# Nanobody substitutions against the RRM domain of Drosophila nuclear RNA export factor 1

The surface covered by this nanobody ran along one face of a helix, through a largely hydrophobic loop and onto the edge of a β-strand. It belonged to the RRM domain of nuclear RNA export factor 1 from Drosophila melanogaster.

Target sequence: WYQVTLQNAQIYEKETLLSALLAAMSPHVFIPQYWRVERNCVIFFTDDYEAAERIQHLGKNGHLPDGYRLMPRVRSGIPLV

Starting nanobody (VHH): QVQLVESGGGLVQTGDSLRLSCAASGRTSNIYLMGWFRQAPGKERELVAAIFVKSGNTYYADFAKGRFTISRDNAKNMLYLRMSSLKPEDTAVYYCAAYVVIPLGRSDNLLLYWGQGTQVTVSS

Predicted starting complex, target first:
Amino acid sequence: WYQVTLQNAQIYEKETLLSALLAAMSPHVFIPQYWRVERNCVIFFTDDYEAAERIQHLGKNGHLPDGYRLMPRVRSGIPLV
Amino acid sequence: QVQLVESGGGLVQTGDSLRLSCAASGRTSNIYLMGWFRQAPGKERELVAAIFVKSGNTYYADFAKGRFTISRDNAKNMLYLRMSSLKPEDTAVYYCAAYVVIPLGRSDNLLLYWGQGTQVTVSS
């Protein structure tokens, strides 16, 4: 499993973040799991290495509609509910 | 549990239009996002288009932009994909899918449900 942490993303709606992730991953099938907000971060998990690698390297594709850039961190981790 | 049943696939010619339908039933209240995916022989399943149930906001893969339109009838729990200017490259099994949000304490889990698929074949 891979833990994805979106830094400073807690102020955005899940739809906004998920829409940006779907666009960045397109057309790759993507299923974020155990999605939660902790402090100033949004955290989710995936067992898909390709998705995790693509998220870590979003670059210019990681911009939100208001111009903020997603700041993903990816590490190995087991989801704890 | 969510059940998805696709219809409207078939054999058409290049340049034709086709509308796919998907009926959703079961515990549909937690559906967050619905989409159409496709899988051609020897290729991975790929996202075609998606629609967020609450907002109605849509997303399209690059190959679908300008040719395909996703829409949803909330009262009937129906999802549609209108495909126009069809090309042989659009030949695939098309799947309806639903992303369901399951609350898990402080987390939300996303589950993905699939229909059985409907074949679309575009001849030259």

All structures and outcomes here came from computational prediction, and none was confirmed by experiment. Residues are numbered sequentially along each chain, not by an antibody scheme.

At the start, the nanobody's CDR1 and CDR2 lay against the helix, its framework met the loop, and CDR3 reached both loop and strand. Each round introduced substitutions into the best design so far, called the reference, and was judged against it.

## Round 1: Tyr99Met + Leu104Met

Tyr99Met + Leu104Met made predicted binding about the same. In CDR3, Tyr99 had hydrogen-bonded to the backbone of target Phe30, whereas methionine found no steady partner. Leu104 had rested on target Tyr34, which Met104 only grazed. Nanobody Asn109 lost its backbone partner at Tyr34, while Leu110 gained a backbone hydrogen bond to target Gln33. The lost contacts were apparently dispensable or offset, and the reference stayed.

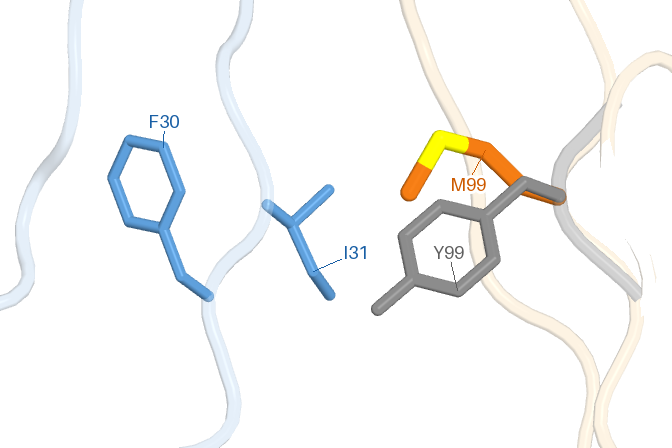
Tyr99Met beside target Phe30 and Ile31, with the old side chain gray, the new one orange and target residues blue. Throughout, dashed lines are the polar contacts of just the one model drawn; the text goes by what most predictions agree on, which may be fewer bonds.

## Round 2: Tyr59Trp + Leu112Tyr

With Tyr59Trp + Leu112Tyr in place, the target was predicted to be engaged worse than by the reference. Tyr59 in CDR2 had lain against target Ala23 and Ser26, hydrogen-bonding to the latter, and Leu112 in CDR3 had touched target Ile31. The variant could not be placed reliably. Either larger side chain might have crowded the interface, and neither was kept.

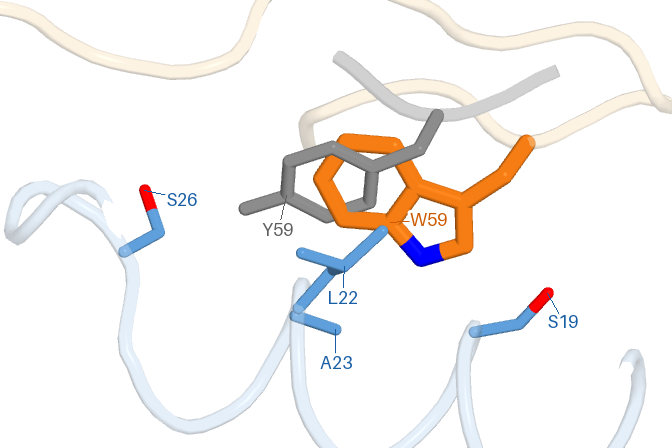
Tyr59Trp with target Ser19, Leu22, Ala23 and Ser26.

## Round 3: Ser107Met + Leu110Met

When Ser107Met + Leu110Met was introduced, the computed verdict was improvement. Ser107 in CDR3 had contacted only target Tyr34, but methionine also reached Arg36 and Val81. Position 110 shifted from target Pro32 to Ile31. Framework Arg45 gained contact with target Val29, although nanobody Asn109 lost its hydrogen bond to the Tyr34 backbone. Flexible nonpolar side chains plausibly covered more surface, though their shares could not be separated. The pair entered the reference.

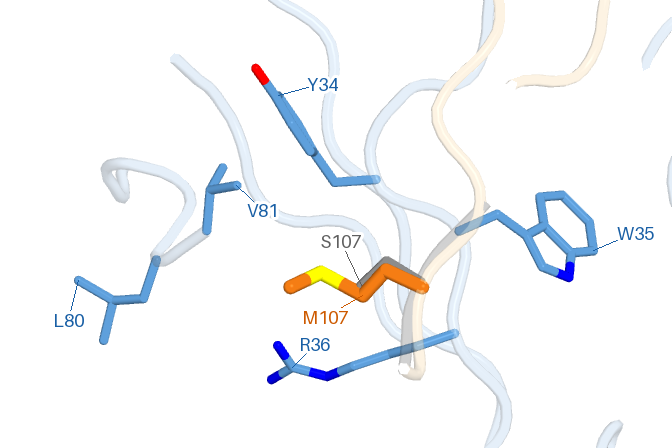
Ser107Met with target Tyr34, Trp35, Arg36, Leu80 and Val81.

## Round 4: Leu33Tyr + Phe52Arg

Leu33Tyr + Phe52Arg was strongly unfavorable for predicted binding. Leu33 in CDR1 had only brushed target Leu18 and Leu22, while Phe52 in CDR2 had lain against Glu15 and Ser19 on the same helix. No dependable complex emerged, so extra bulk at 33 and charge at 52 both remained possible causes. The pair was dropped.

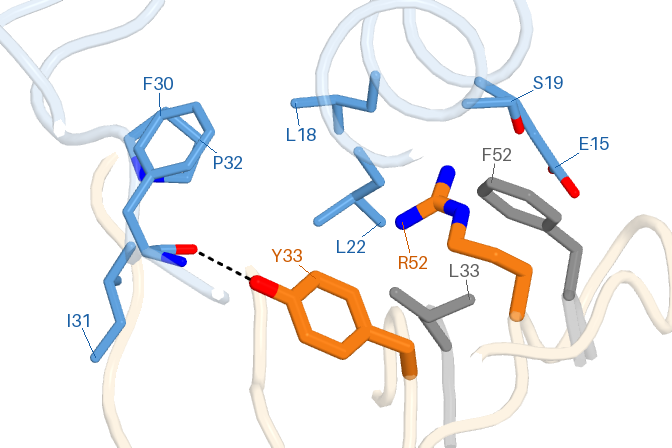
Leu33Tyr + Phe52Arg with target Glu15, Leu18, Ser19, Leu22, Phe30, Ile31 and Pro32.

## Round 5: Phe52Trp + Tyr59Gly

On Phe52Trp + Tyr59Gly, modelled binding suffered badly. The substitutions enlarged the ring facing target Glu15 and Ser19 and removed the one facing Ala23 and Ser26. The binding geometry became uncertain. Crowding at one site or a gap at the other could have unseated CDR2, and the reference was retained.

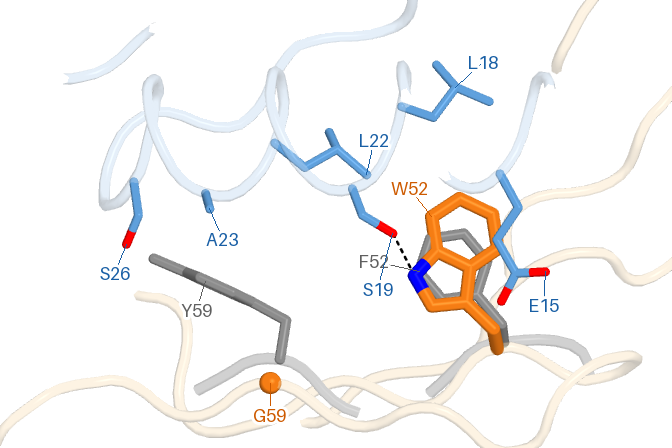
Phe52Trp + Tyr59Gly with target Glu15, Leu18, Ser19, Leu22, Ala23 and Ser26.

## Round 6: Asn57Phe + Asn109Val

Asn57Phe + Asn109Val made predicted binding weaker. Asn57 in CDR2 had hydrogen-bonded to target Glu15, which a phenyl side chain cannot do, and Phe57 merely skimmed Glu15 and Ser19. Val109 kept the contact with target Tyr34. Nanobody Met110 gained a backbone hydrogen bond to target Gln33, but Leu47 lost both its packing and its backbone bond with target Pro27, and Tyr59 lost its bond to Ser26. The losses pointed tentatively to position 57. The pair was set aside.

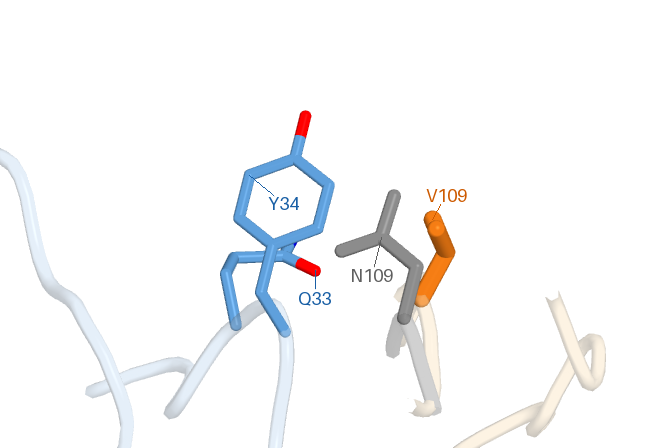
Asn109Val with target Gln33 and Tyr34.

## Round 7: Met107Lys + Asn109Ile

With Met107Lys + Asn109Ile in place, modelled engagement fell below that of the reference. Lys107 still lay against target Tyr34 and Arg36 and hydrogen-bonded to the Leu80 backbone, but it gave up Val81 and put a positive charge beside Arg36. Ile109 scarcely reached Tyr34. Nanobody Met110 gained the backbone bond to Gln33, while Arg45, Leu47 and Leu104 lost packing contacts. Repulsion and looser packing may both have contributed, and neither substitution was kept.

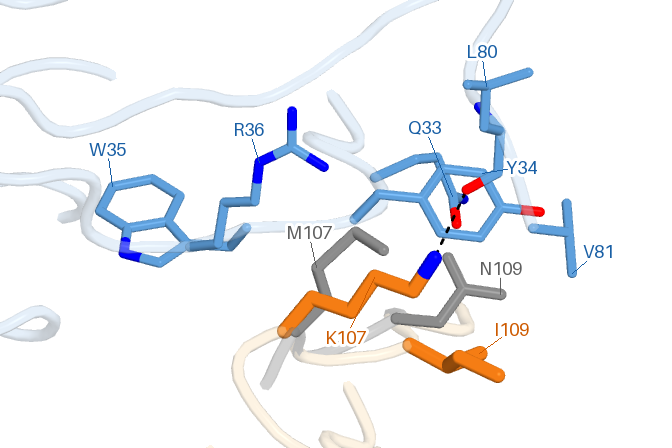
Met107Lys + Asn109Ile with target Gln33, Tyr34, Trp35, Arg36, Leu80 and Val81.

## Round 8: Tyr59Leu

When Tyr59Leu was introduced, the predicted result was a large improvement. Leucine gave up the hydrogen bond to target Ser26 and settled against Leu22 and Ala23. A compact aliphatic side chain seemed to suit this nonpolar helix patch better than a long aromatic one. CDR3 also adjusted: Asn109 hydrogen-bonded to target Gln33 and the Tyr34 backbone, and Met110 made a backbone bond to Gln33, though Met107 lost Val81. This single substitution earned the credit and joined the reference.

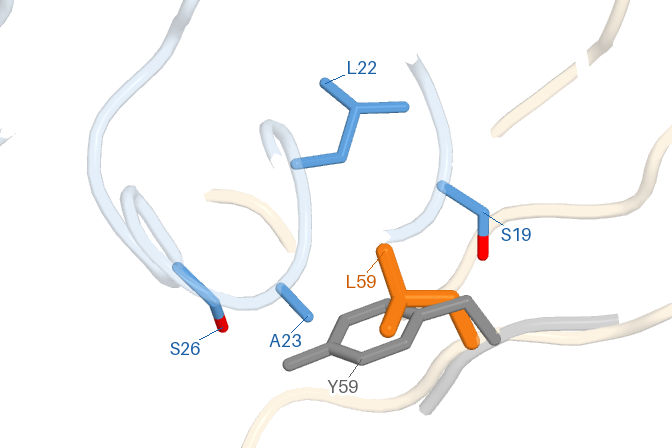
Tyr59Leu with target Ser19, Leu22, Ala23 and Ser26.

## Round 9: Asn109Val + Leu112Val

Asn109Val + Leu112Val was favorable for predicted binding. Val109 surrendered the hydrogen bonds to target Gln33 and Tyr34 but stayed against Tyr34. Leu112 had only brushed target Val29 and Ile31, whereas Val112 packed against Ile31, as nanobody Tyr99 now did too. Nanobody Leu104 and Trp114 lost contact with Tyr34 and Val29, respectively. A closer fit around Ile31 may have outweighed these losses. The pair was carried forward, which suggested that Val109 had not been the main liability in round 6.

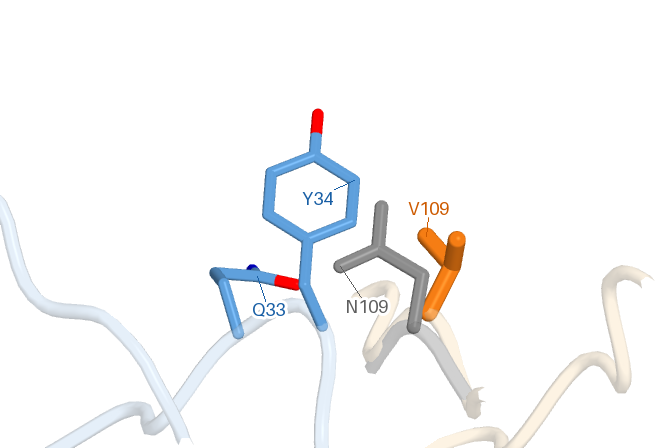
Asn109Val with target Gln33 and Tyr34.

## Round 10: Leu59Asp + Tyr99Arg

As for Leu59Asp + Tyr99Arg, computed binding suffered severely. Nanobody Leu59 had covered target Leu22 and Ala23, and Tyr99 had covered Ile31. No trustworthy arrangement was found for the variant. Both substitutions put charge against nonpolar surface, where shedding water would be costly, and the pair was discarded.

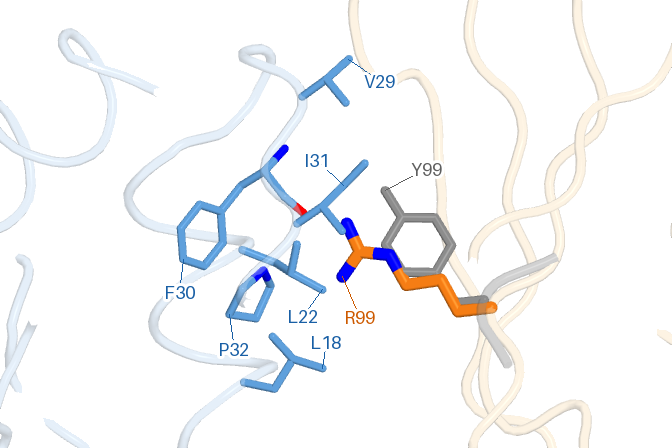
Tyr99Arg, laid onto the earlier design's pose, with target Leu18, Leu22, Val29, Phe30, Ile31 and Pro32.

## Round 11: Phe52Leu + Tyr99Arg

Phe52Leu + Tyr99Arg made predicted binding far weaker. It removed the rings facing target Glu15 and Ser19 and target Ile31, leaving the nanobody's position unresolved. Arg99 recurred from round 10 and was a suspect, especially as nonpolar methionine had been tolerated there, but Leu52 could not be cleared. The reference stood.

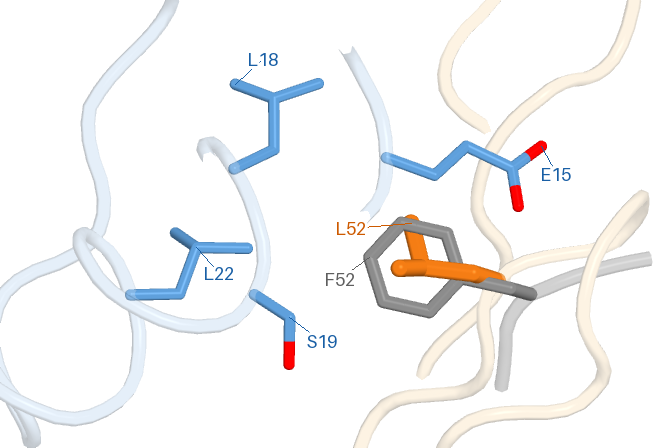
Phe52Leu with target Glu15, Leu18, Ser19 and Leu22.

## Round 12: Ser55Tyr + Leu59Trp

With Ser55Tyr + Leu59Trp in place, the target was predicted to be engaged far less well. Ser55 in CDR2 had hydrogen-bonded to target Glu15, and Leu59 had fitted against Leu22 and Ala23. The variant had no reliable placement, perhaps because large rings could not fit so close to the helix. Neither was adopted.

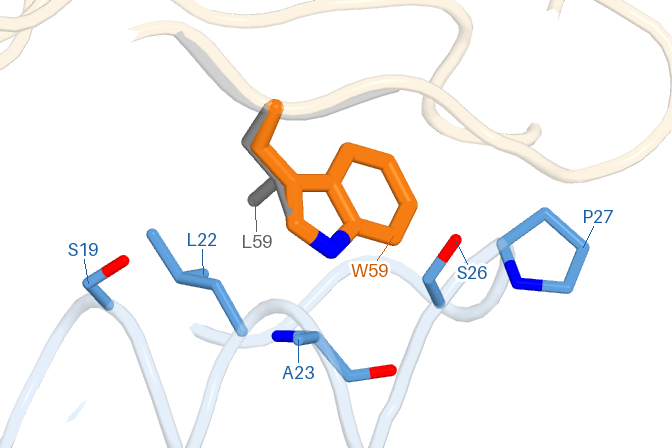
Leu59Trp, laid onto the earlier design's pose, with target Ser19, Leu22, Ala23, Ser26 and Pro27.

## Round 13: Phe52Arg

When Phe52Arg was introduced alone, the computed verdict was severe impairment. Arginine might in principle have paired with target Glu15, but no convincing complex formed. The flat ring lying on Glu15 and Ser19 apparently mattered more than a complementary charge. This substitution could have accounted for round 4 by itself, leaving Leu33Tyr unjudged. Phe52 stayed.

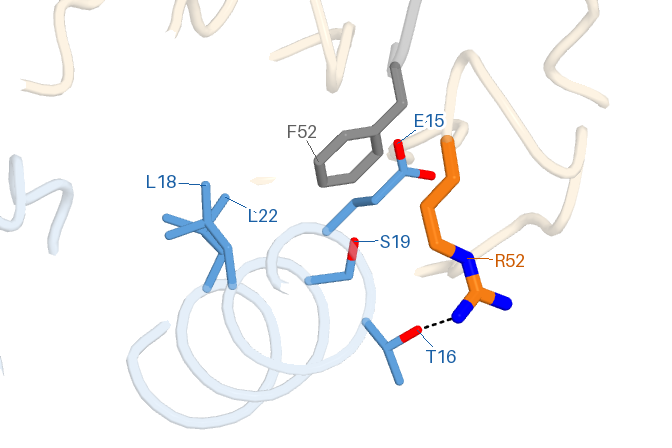
Phe52Arg with target Glu15, Thr16, Leu18, Ser19 and Leu22.

## Round 14: Met107Leu

Met107Leu was roughly neutral for predicted binding. In this reference, Met107 touched target Tyr34 and, once again, Val81. Leucine kept only Tyr34, suggesting that nonpolar cover of that ring mattered more than the longer reach. Methionine remained in the reference.

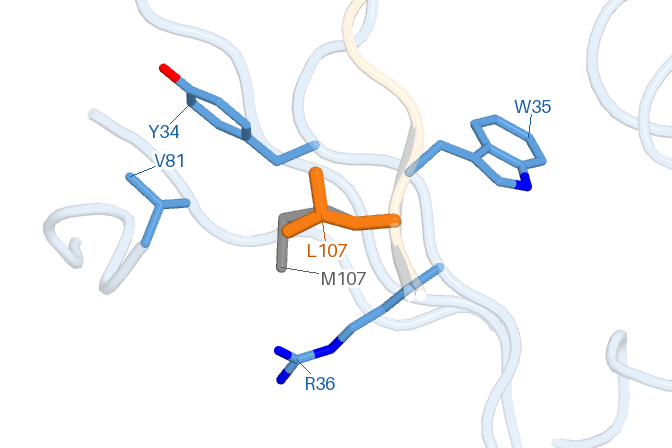
Met107Leu with target Tyr34, Trp35, Arg36 and Val81.

## Round 15: Tyr99Gly + Asp108Tyr

On Tyr99Gly + Asp108Tyr, predicted binding suffered heavily. Asp108 in CDR3 had formed a salt bridge with target Lys14 and backbone hydrogen bonds with Tyr34 and Trp35, linking helix and strand. Tyrosine removed that charge, while Gly99 removed the side chain covering target Ile31. The complex could not be modelled with confidence, and either loss might have been responsible. Both substitutions were rejected.

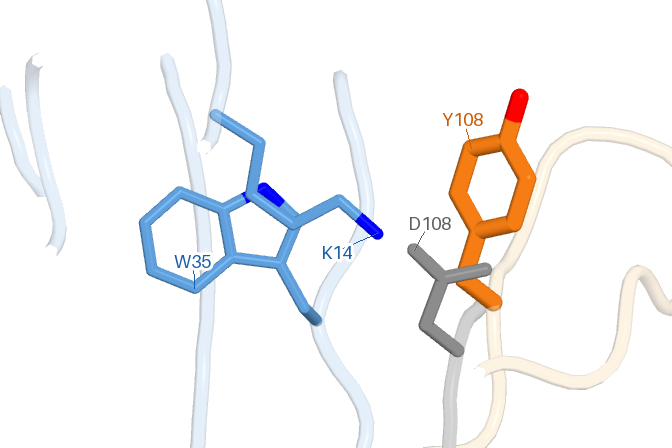
Asp108Tyr with target Lys14 and Trp35.

## Round 16: Leu59Gly + Asp108Ala

Leu59Gly + Asp108Ala made modelled binding much weaker. Glycine offered target Leu22 and Ala23 no side chain, and alanine could not pair with Lys14. Again no dependable geometry emerged. Losses with both a large and a small replacement hinted that the charge at 108 mattered, though each came with another substitution. The reference was unchanged.

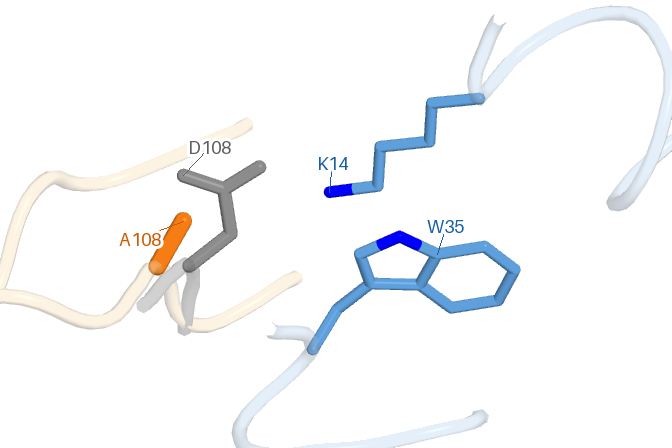
Asp108Ala with target Lys14 and Trp35.

## Round 17: Leu59Trp + Arg106Trp

With Leu59Trp + Arg106Trp in place, predicted engagement was far below that of the reference. The pair replaced the leucine on target Leu22 and Ala23 and removed a salt bridge between CDR3 Arg106 and target Glu38. The variant could not be positioned reliably and was dropped. Every design with Trp59 had fared poorly, so the salt bridge's own value remained unclear.

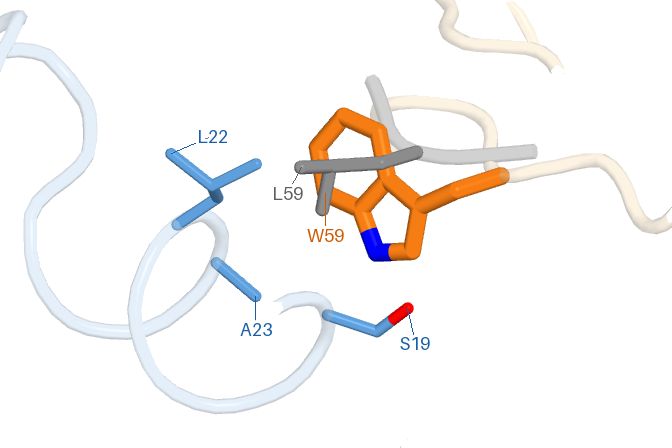
Leu59Trp with target Ser19, Leu22 and Ala23.

## The resulting design

The best design came from round 9 and carried Tyr59Leu + Ser107Met + Asn109Val + Leu110Met + Leu112Val. It was predicted to bind far better than the start, with a confidently modelled interface.

Final sequence: QVQLVESGGGLVQTGDSLRLSCAASGRTSNIYLMGWFRQAPGKERELVAAIFVKSGNTLYADFAKGRFTISRDNAKNMLYLRMSSLKPEDTAVYYCAAYVVIPLGRMDVMLVYWGQGTQVTVSS

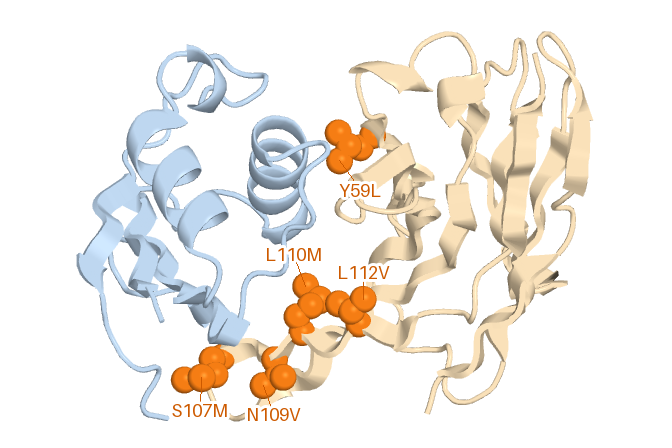
The whole final complex, with the target pale blue, the nanobody pale orange and side chains that differ from the start as orange spheres.

## What this target wanted from a binder

Along the helix, the predictions favored a compact hydrophobic side chain at nanobody position 59, facing target Leu22 and Ala23, and phenylalanine at 52. These positions had the most direct evidence, from single substitutions. The best design also kept small hydrogen-bond donors at 55 and 57 for target Glu15.

Along the loop and strand, the predictions favored nonpolar cover: nanobody Tyr99, Met110 and Val112 around target Ile31, and methionine or leucine at 107 with Val109 on target Tyr34. Nanobody Asp108 and Arg106, paired with target Lys14 and Glu38, looked worth preserving, although neither was changed alone. Nanobody Tyr32 on the helix and framework contacts with target Pro27 and Val29 completed the interface but were never substituted.

The predictions argued most clearly against arginine at 52. From paired substitutions, they also disfavored tryptophan, glycine or aspartate at 59, tryptophan or leucine at 52, large rings at 55 or 57, arginine or glycine at 99, and lysine at 107 beside target Arg36. Side-chain hydrogen bonds from 59 and 109 appeared expendable when nonpolar packing took their place.